# Mutational analysis of an antibody Fv against a HeH/LEM domain-containing protein

The target, a HeH/LEM domain-containing protein or one domain of it: MAKVIKTFRDKVTTNAYYVGDDYKGDRIEELTANGYLAGNTPKLDTVEEVDLDKLKSDEIKAKLDELGIEHDSKLKKAELLELLKANI

The starting antibody Fv: VH: QITLKESGPTLVKPTQTLTLTCSFSGFSFRSIEVGIGWIRQPPGKALEWLALIYYSDRKHHTTSLKTRLTISKDTSKNQVVLTMTNMDPVDTATYYCARGVLRLSTREIVFYIWGQGTTVTVSS VL: ELVLTQPPSVSAAPGQKVTISCSGSSSNFGYLFVSWYQQLPGTAPKLLIYDNDDRPSGIPDRFSGSKSGTSATLGITGLQTGDEADYYCGTWDPSLGAEVFGGGTELTVL

Modelled complex:
Amino acid sequence: MAKVIKTFRDKVTTNAYYVGDDYKGDRIEELTANGYLAGNTPKLDTVEEVDLDKLKSDEIKAKLDELGIEHDSKLKKAELLELLKANI
Amino acid sequence: QITLKESGPTLVKPTQTLTLTCSFSGFSFRSIEVGIGWIRQPPGKALEWLALIYYSDRKHHTTSLKTRLTISKDTSKNQVVLTMTNMDPVDTATYYCARGVLRLSTREIVFYIWGQGTTVTVSS
Amino acid sequence: ELVLTQPPSVSAAPGQKVTISCSGSSSNFGYLFVSWYQQLPGTAPKLLIYDNDDRPSGIPDRFSGSKSGTSATLGITGLQTGDEADYYCGTWDPSLGAEVFGGGTELTVL
Repeated sequence: MAKVIKTFRDKVTTNAYYVGDDYKGDRIEELTANGYLAGNTPKLDTVEEVDLDKLKSDEIKAKLDELGIEHDSKLKKAELLELLKANI
Repeated sequence: QITLKESGPTLVKPTQTLTLTCSFSGFSFRSIEVGIGWIRQPPGKALEWLALIYYSDRKHHTTSLKTRLTISKDTSKNQVVLTMTNMDPVDTATYYCARGVLRLSTREIVFYIWGQGTTVTVSS
Repeated sequence: ELVLTQPPSVSAAPGQKVTISCSGSSSNFGYLFVSWYQQLPGTAPKLLIYDNDDRPSGIPDRFSGSKSGTSATLGITGLQTGDEADYYCGTWDPSLGAEVFGGGTELTVL
């Protein structure tokens, strides 16, 4: 299940979902990609804090994915980092 | 263990500028997901958010006090500084700094860890 | 501008349940997430609930949160005298870059 972060009406079921609702349907990947559902949302006290300057490329990509920001798979670490900084 | 502590004068006169320092430990304030905010509470009254700063140096200020507030950081000292100009007796309050965690998926801030607060009295 | 309204006070006996409401003045609040803070007498606020209904580590499940539309609720079951405190709802509006707190609710355990 995933939390709703943008209010929508499900075009398949006609159910309305409001911000903060739990979505339990089958379209999680699609709705997450379109910005309606929160991605993988860790619990507040399980978030590992890593210095921005020490992030690895995979960690930067994971944060971009959590933000819903598309990125070219061929970007170098420095380019990924600049993209991340621009969208926070 | 993450801790924050507010420091600064406890008594200021009307029209003076207040400078408060939030000193923190247990993290280096270099995380993309962390912000430091200031919240105040007049005696017997509700919490009022004042300002927030991220490591990226992005800043937010409450609209009603925007022209009076400046927030800055010194990452080498693990400090965040709030200045508030033209103090008035109505600004008498306990001032807290708090560590906010940016929820990346929702882009919201949750104030998870708070300092103990410092009480500032504005009186002639 | 968003205003969060809470009852000024609530009370209940030890062992009972109480709820504290938080109502937003703007329909925009329906798109936001709520946190709840406890402030024991003479202490700093402490986070109880975030993301409407999640508890940080160390907060017992006697504390619960919910939100529907522009109304949020903090529930406390099995009341203890140590729960006497002020309770604040708060929300960060990312479009405004601002936090708004409710006016606070004083809980008395009789």

The site spans three regions of the target. The light chain meets a strand-rich patch around Lys3, Gly20 and Asp22. Both chains contact a central stretch that includes Leu44 and the acidic Asp45, Glu49 and Asp51. The heavy chain also covers a largely helical surface formed by Leu52, Lys63, Leu67 and the C-terminal residues Leu84 to Ile88.

Antibody residues are labelled heavy or light and numbered sequentially along each chain; unlabelled residues belong to the target. All structures and effects on binding described here are computed, not measured. Each variant is compared with the baseline, the best design up to that point.

## Heavy Ser31→Ala/Ile32→Val

In CDR-H1, heavy Ser31 rests against Glu49, while heavy Ile32 sits among Leu52, Lys63, Leu84 and Ile88. With alanine and valine in their places, the variant ranks better and becomes the baseline. Both smaller residues keep the same partners, and heavy Ser105 loses a hydrogen bond to Thr41, so the contacts do not explain the gain.

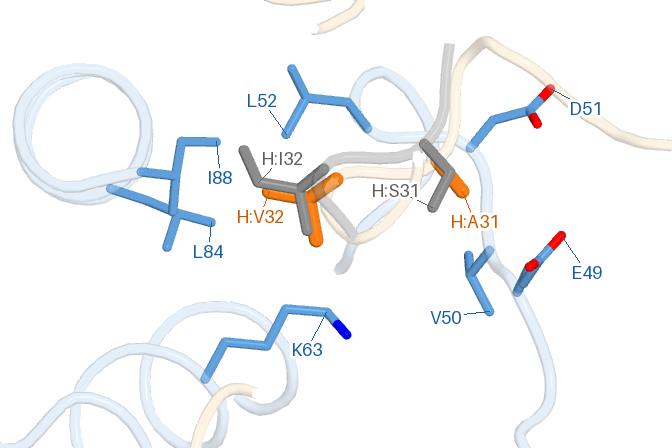
Heavy Ser31→Ala/Ile32→Val near Glu49, Leu52, Lys63 and Leu84, with old side chains gray, new ones orange and target residues blue. These views use one predicted model apiece and draw its polar contacts as dashes; some don't hold up in repeat predictions, and the text doesn't count them.

## Heavy Arg30→Lys/Ser56→Thr/Arg58→Asn

Heavy Arg30 touches Asp51 and shares a backbone hydrogen bond with Leu52. In CDR-H2, heavy Ser56 has no stable partner, and heavy Arg58 lies against Ile88 and bonds to its backbone. Predicted binding is improved, and all three mutations are kept.

Heavy Lys30 preserves the old contacts. Heavy Thr56 now touches Lys85 and bonds to it through its own main chain, while heavy Asn58 bonds to the Lys85 backbone. This new attachment to the C-terminal helix plausibly accounts for the gain.

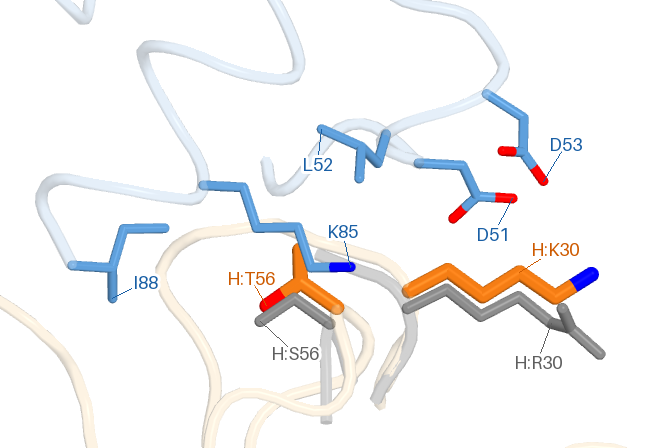
Heavy Arg30→Lys/Ser56→Thr with Asp51, Leu52 and Lys85.

## Light Tyr31→Met/Asn52→Thr/Asp53→Asn

Light Tyr31 in CDR-L1 lies against Val19. In CDR-L2, light Asn52 grazes Gly20, and light Asp53 forms a salt bridge with Lys3 but sits near the similarly charged Asp22. The modelled interface improves, making this variant the baseline.

Light Asn53 hydrogen-bonds to Lys3, Asp22 and the Gly20 backbone, light Thr52 settles against Gly20, and light Met31 only brushes Val19. Elsewhere, heavy Ser105 gains a bond to the Asn40 backbone, and light Asp54 comes near Asp22. A neutral amide that both donates and accepts hydrogen bonds probably suits this patch of mixed charge, although its contribution is not isolated.

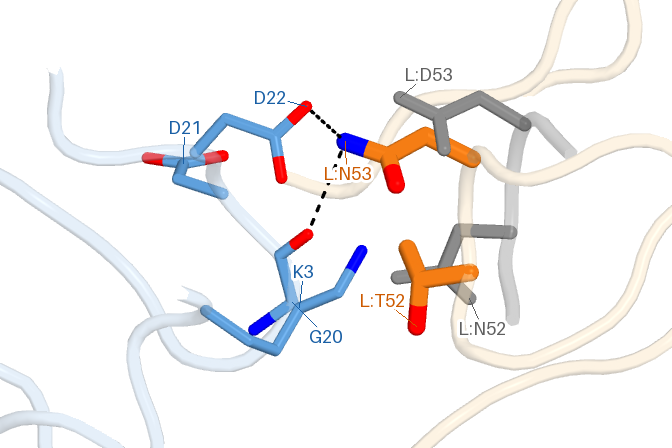
Light Asn52→Thr/Asp53→Asn beside Lys3, Gly20 and Asp22.

## Heavy Ala31→Val/Tyr55→Arg

Heavy Ala31 contacts Glu49, and heavy Tyr55 in CDR-H2 leans on Leu52. The variant carrying valine and arginine ranks worse. Heavy Arg55 keeps Leu52 and forms a salt bridge with Asp53, and heavy Lys30 gains another with Asp51. However, heavy Val31 only skims the target, heavy Val32 loses Lys63 and heavy Val34 loses Glu49. Poorer seating of CDR-H1 may outweigh the added charge pairs.

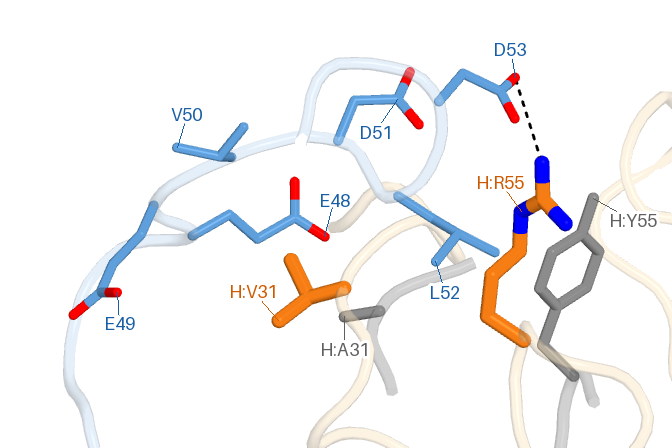
Heavy Ala31→Val/Tyr55→Arg along the stretch from Glu48 to Asp53.

## Light Tyr50→Lys/Asp51→Phe

Light Tyr50, a framework residue, covers Leu44 and hydrogen-bonds to its backbone, while the main chain of light Asp51 bonds to Lys3. Replacing both is predicted to diminish binding sharply. No reliable arrangement of the complex emerges, so the cause is uncertain: lost aromatic packing and added bulk in CDR-L2 are both candidates.

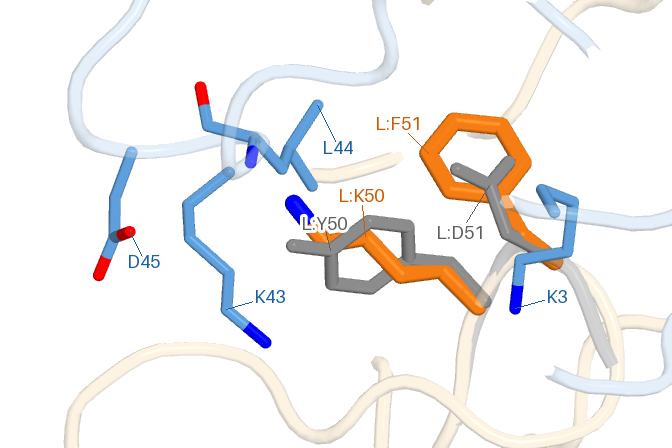
Light Tyr50→Lys/Asp51→Phe laid onto the baseline pose, near Lys3 and Leu44.

## Heavy Ser28→Arg/light Leu32→Thr

Heavy Ser28 in CDR-H1 hydrogen-bonds to Asp51, and light Leu32 in CDR-L1 scarcely reaches Val19. Predicted binding is essentially unchanged, and the baseline stands. Heavy Arg28 forms a salt bridge with Asp51, while light Thr32 remains marginal. The cost of desolvating and ordering a long side chain may cancel the added attraction.

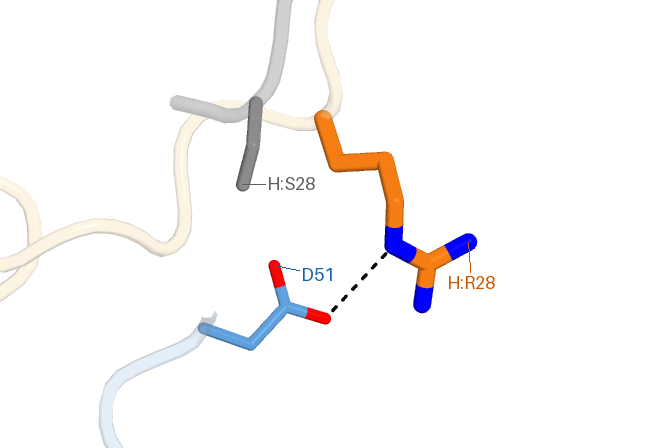
Heavy Ser28→Arg next to Asp51.

## Heavy Thr56→Glu/Arg99→His/Ser105→Lys

Heavy Thr56 rests on Lys85. In CDR-H3, heavy Arg99 forms a salt bridge with Glu49, and heavy Ser105 bonds to the Asn40 backbone. This variant ranks far worse and cannot be placed on the target with confidence. Histidine, shorter and mostly neutral, is unlikely to preserve the salt bridge, but either newly introduced charge could also be responsible.

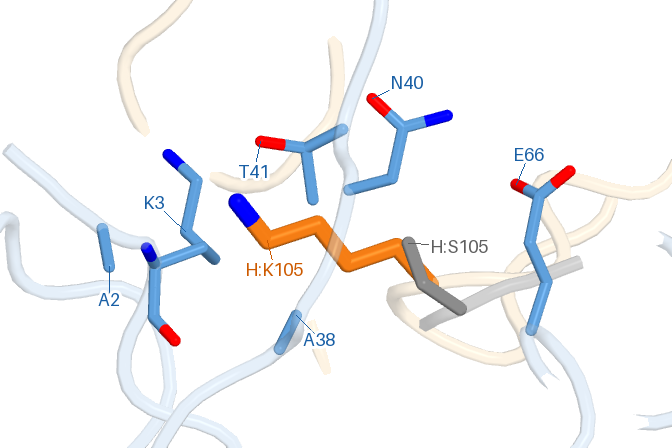
Heavy Ser105→Lys superimposed on the baseline pose, with Ala38, Asn40, Thr41 and Glu66.

## Heavy Ser28→Lys/Arg107→Tyr

Heavy Ser28 bonds to Asp51, while heavy Arg107 in CDR-H3 lies along Leu67 and bonds to its backbone. The variant ranks about level with the baseline and is not adopted. Heavy Lys28 finds no lasting partner, heavy Tyr107 keeps Leu67 but bonds to the Asn87 backbone, and heavy Val34 loses Glu49. Both mutated positions appear tolerant, though opposing effects could be cancelling.

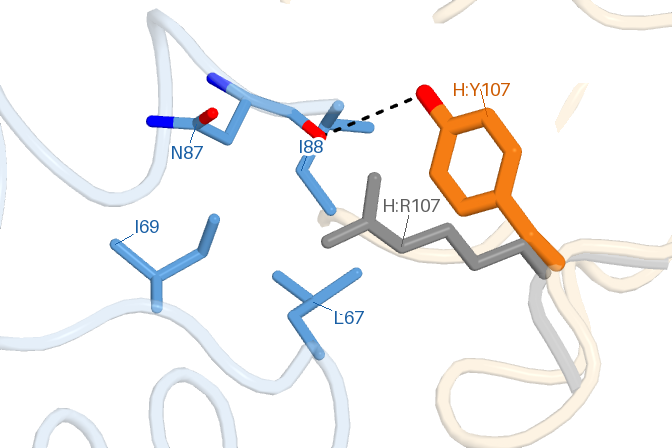
Heavy Arg107→Tyr among Leu67, Ile69, Asn87 and Ile88.

## Heavy Arg99→Trp/light Phe33→Tyr/light Tyr50→Arg

Heavy Arg99 pairs with Glu49, light Phe33 in CDR-L1 covers Lys3, Ile5, Val19 and Gly20, and light Tyr50 holds Leu44. Predicted binding is greatly reduced. The antibody adopts a different pose, in which heavy Trp99 meets Leu44, light Arg50 pairs with Asp45 and light Tyr33 has no stable contact. The shift suggests that at least one of the original residues helps set the binding orientation.

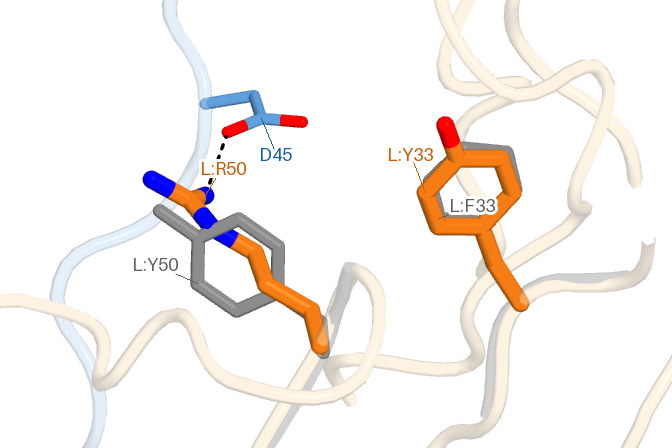
Light Phe33→Tyr/Tyr50→Arg with Asp45, the old antibody laid onto the new pose.

## Heavy Ala31→His/Asn58→Asp

Heavy Ala31 sits against Glu49, and heavy Asn58 bonds to the Lys85 backbone. With histidine and aspartate here, the modelled interface deteriorates severely. Neither new residue holds a contact, and heavy Leu102 loses its packing against Ile88. Histidine may be too large for its site, and aspartate lacks the hydrogen-bond donor of an amide; the two effects cannot be separated.

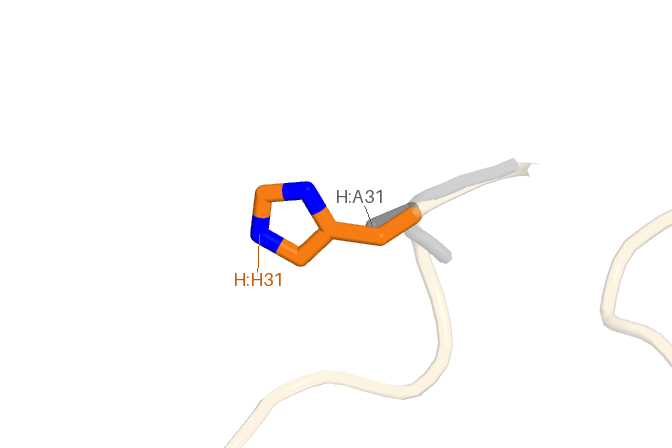
Heavy Ala31→His, with the old antibody laid onto the new pose.

## Heavy Leu104→Glu/light Ser57→His

Heavy Leu104 in CDR-H3 nestles among Lys63, Glu66 and Leu67, while light Ser57 in CDR-L2 bonds to Asp45 through both backbone and side chain. These mutations are predicted to diminish binding greatly, and no dependable pose results. A carboxylate in a partly nonpolar site beside Glu66 is a likely liability, as is the loss of the serine hydroxyl.

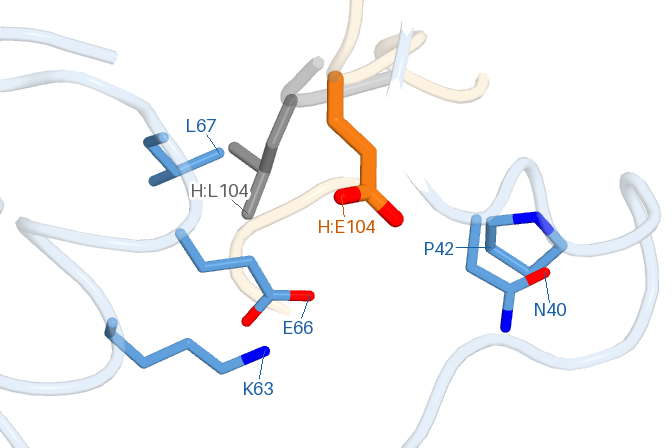
Heavy Leu104→Glu with Lys63, Glu66 and Leu67.

## Heavy Ser105→Gly/light Glu99→Gln

Heavy Ser105 bonds to the Asn40 backbone, whereas light Glu99 in CDR-L3 has no persistent contact. The pair of mutations is predicted to boost binding and enters the baseline.

Heavy Gly105 only brushes nearby residues, including Asn40 and Glu66, and light Gln99 remains unengaged, so no new contact explains the result. Glycine may let CDR-H3 settle more easily, or removing a negative charge may help near an acidic surface.

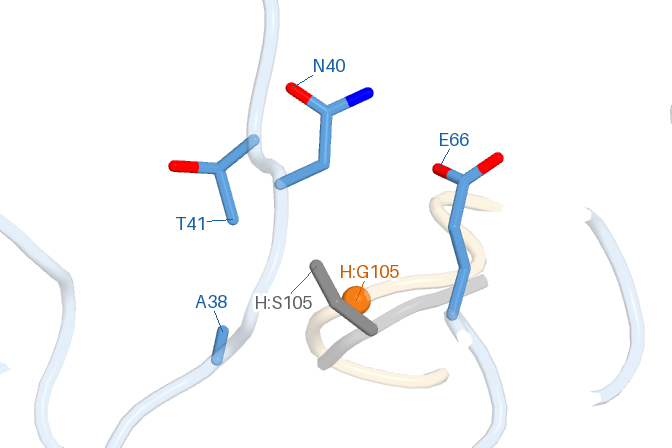
Heavy Ser105→Gly near Ala38, Asn40, Thr41 and Glu66.

## Heavy Asn58→Trp/light Gly30→Leu

Heavy Asn58 supplies a hydrogen bond to the Lys85 backbone, and light Gly30 in CDR-L1 just reaches Val19. Enlarging both gives a variant that ranks worse. Heavy Trp58 spreads over Lys85 to Ile88 without that bond, while light Leu30 stays peripheral. Broader packing may be a poor exchange for a well-placed polar contact, though losing the glycine could also strain its loop.

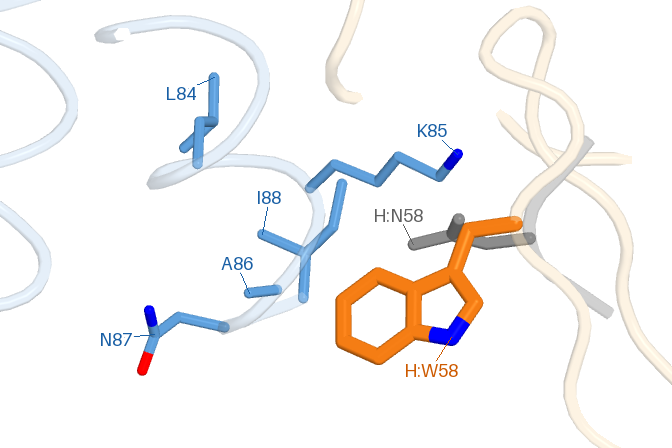
Heavy Asn58→Trp beside the segment from Leu84 to Ile88.

## Heavy Tyr112→Lys/light Leu32→Tyr

Heavy Tyr112 in CDR-H3 lies across Leu44 and Asp45, and light Leu32 grazes Val19. Predicted binding is reduced. Heavy Lys112 still touches Leu44 and adds a salt bridge with Asp45, while light Tyr32 makes little contact. The aromatic ring probably covers this surface better than a flexible lysine, but the light-chain mutation may share the blame.

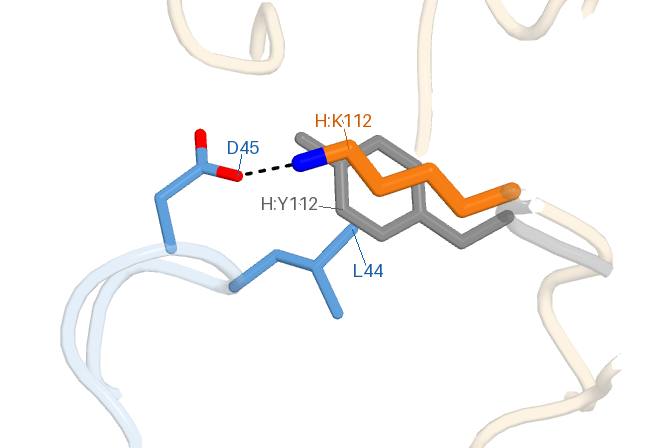
Heavy Tyr112→Lys with Leu44 and Asp45.

## Heavy Thr56→Asp/heavy Asn58→Leu/light Asp54→Glu

Heavy Thr56 and heavy Asn58 both engage Lys85, and light Asp54 in CDR-L2 forms a salt bridge with Lys3 close to Asp22. The variant ranks far worse, and its placement is uncertain. Leucine cannot reproduce the amide's hydrogen bond, and this is again a large loss involving an acid at heavy position 56. Disruption around Lys85 is therefore plausible, without excluding an effect of the longer light Glu54.

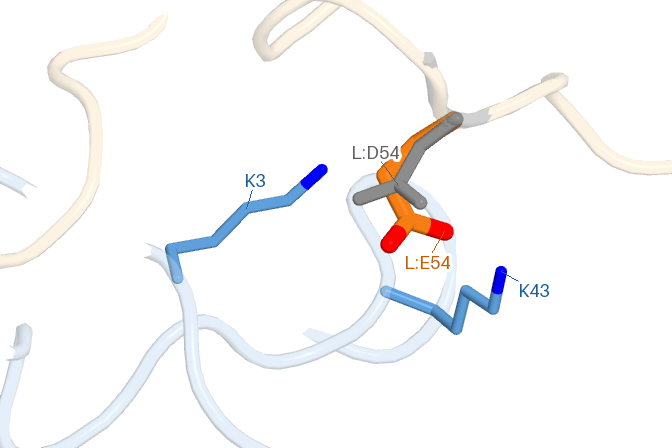
Light Asp54→Glu laid onto the baseline pose, with Lys3 and Lys43.

## Heavy Val32→Ile/heavy Asn58→Arg/light Asn53→Asp

Each mutation restores a starting residue. Heavy Val32 touches Leu52, Lys63 and Leu84, heavy Asn58 bonds to the Lys85 backbone, and light Asn53 bonds to Lys3, Gly20 and Asp22. The modelled interface deteriorates.

Heavy Ile32 exchanges Lys63 for Lys85 and Ile88, heavy Arg58 bonds to the Ile88 backbone, and light Asp53 regains both its Lys3 salt bridge and its like-charged neighbour Asp22. Heavy Leu104 gains Ile88, but heavy Tyr54 loses it and heavy Thr56 loses Lys85. At least one of the three earlier mutations thus appears to matter.

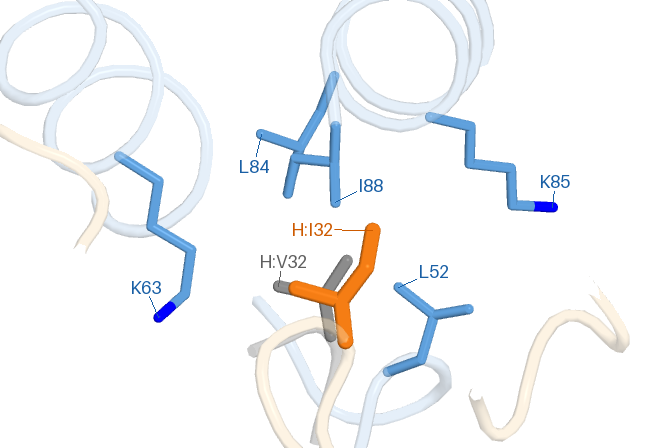
Heavy Val32→Ile among Leu52, Lys63, Leu84, Lys85 and Ile88.

## The resulting design and the target's preferences

The best design overall is the heavy Ser105→Gly/light Glu99→Gln variant, which also carries heavy Arg30→Lys/Ser31→Ala/Ile32→Val/Ser56→Thr/Arg58→Asn and light Tyr31→Met/Asn52→Thr/Asp53→Asn. It ranks far better than the starting antibody, and its interface is predicted with confidence.

Its sequence: VH: QITLKESGPTLVKPTQTLTLTCSFSGFSFKAVEVGIGWIRQPPGKALEWLALIYYTDNKHHTTSLKTRLTISKDTSKNQVVLTMTNMDPVDTATYYCARGVLRLGTREIVFYIWGQGTTVTVSS VL: ELVLTQPPSVSAAPGQKVTISCSGSSSNFGMLFVSWYQQLPGTAPKLLIYDTNDRPSGIPDRFSGSKSGTSATLGITGLQTGDEADYYCGTWDPSLGAQVFGGGTELTVL

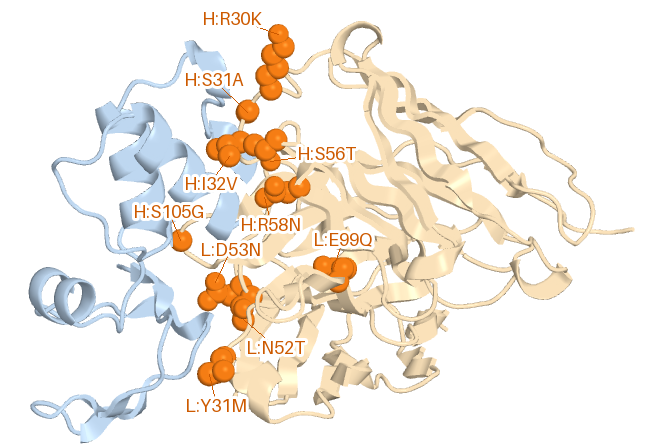
The whole final complex, with the target pale blue, the antibody pale orange and side chains that differ from the start as orange spheres.

Because the mutations come in groups, preferences at single positions remain inferences. The predictions favor keeping an aromatic and aliphatic core: light Tyr50 and heavy Tyr112 on Leu44, light Phe33 on Ile5, Val19 and Gly20, and heavy Leu104 against Lys63, Glu66 and Leu67. Heavy Arg99 complements this core by pairing with Glu49.

Around it, they favor compact, neutral side chains: heavy Ala31 and heavy Val32 for close packing, heavy Thr56 and heavy Asn58 at Lys85, light Thr52 at Gly20, light Asn53 between Lys3 and Asp22, and possibly glycine at heavy 105. Heavy positions 28 and 107 seem more permissive.

The predictions disfavor variants with larger residues at heavy 31 or 58, acids at heavy 56, 58 or 104 or light 53, or basic residues replacing the tyrosines on Leu44. Although the central stretch is acidic, no variant that adds a salt bridge to it improves predicted binding; preserved packing and well-placed hydrogen bonds appear to count for more.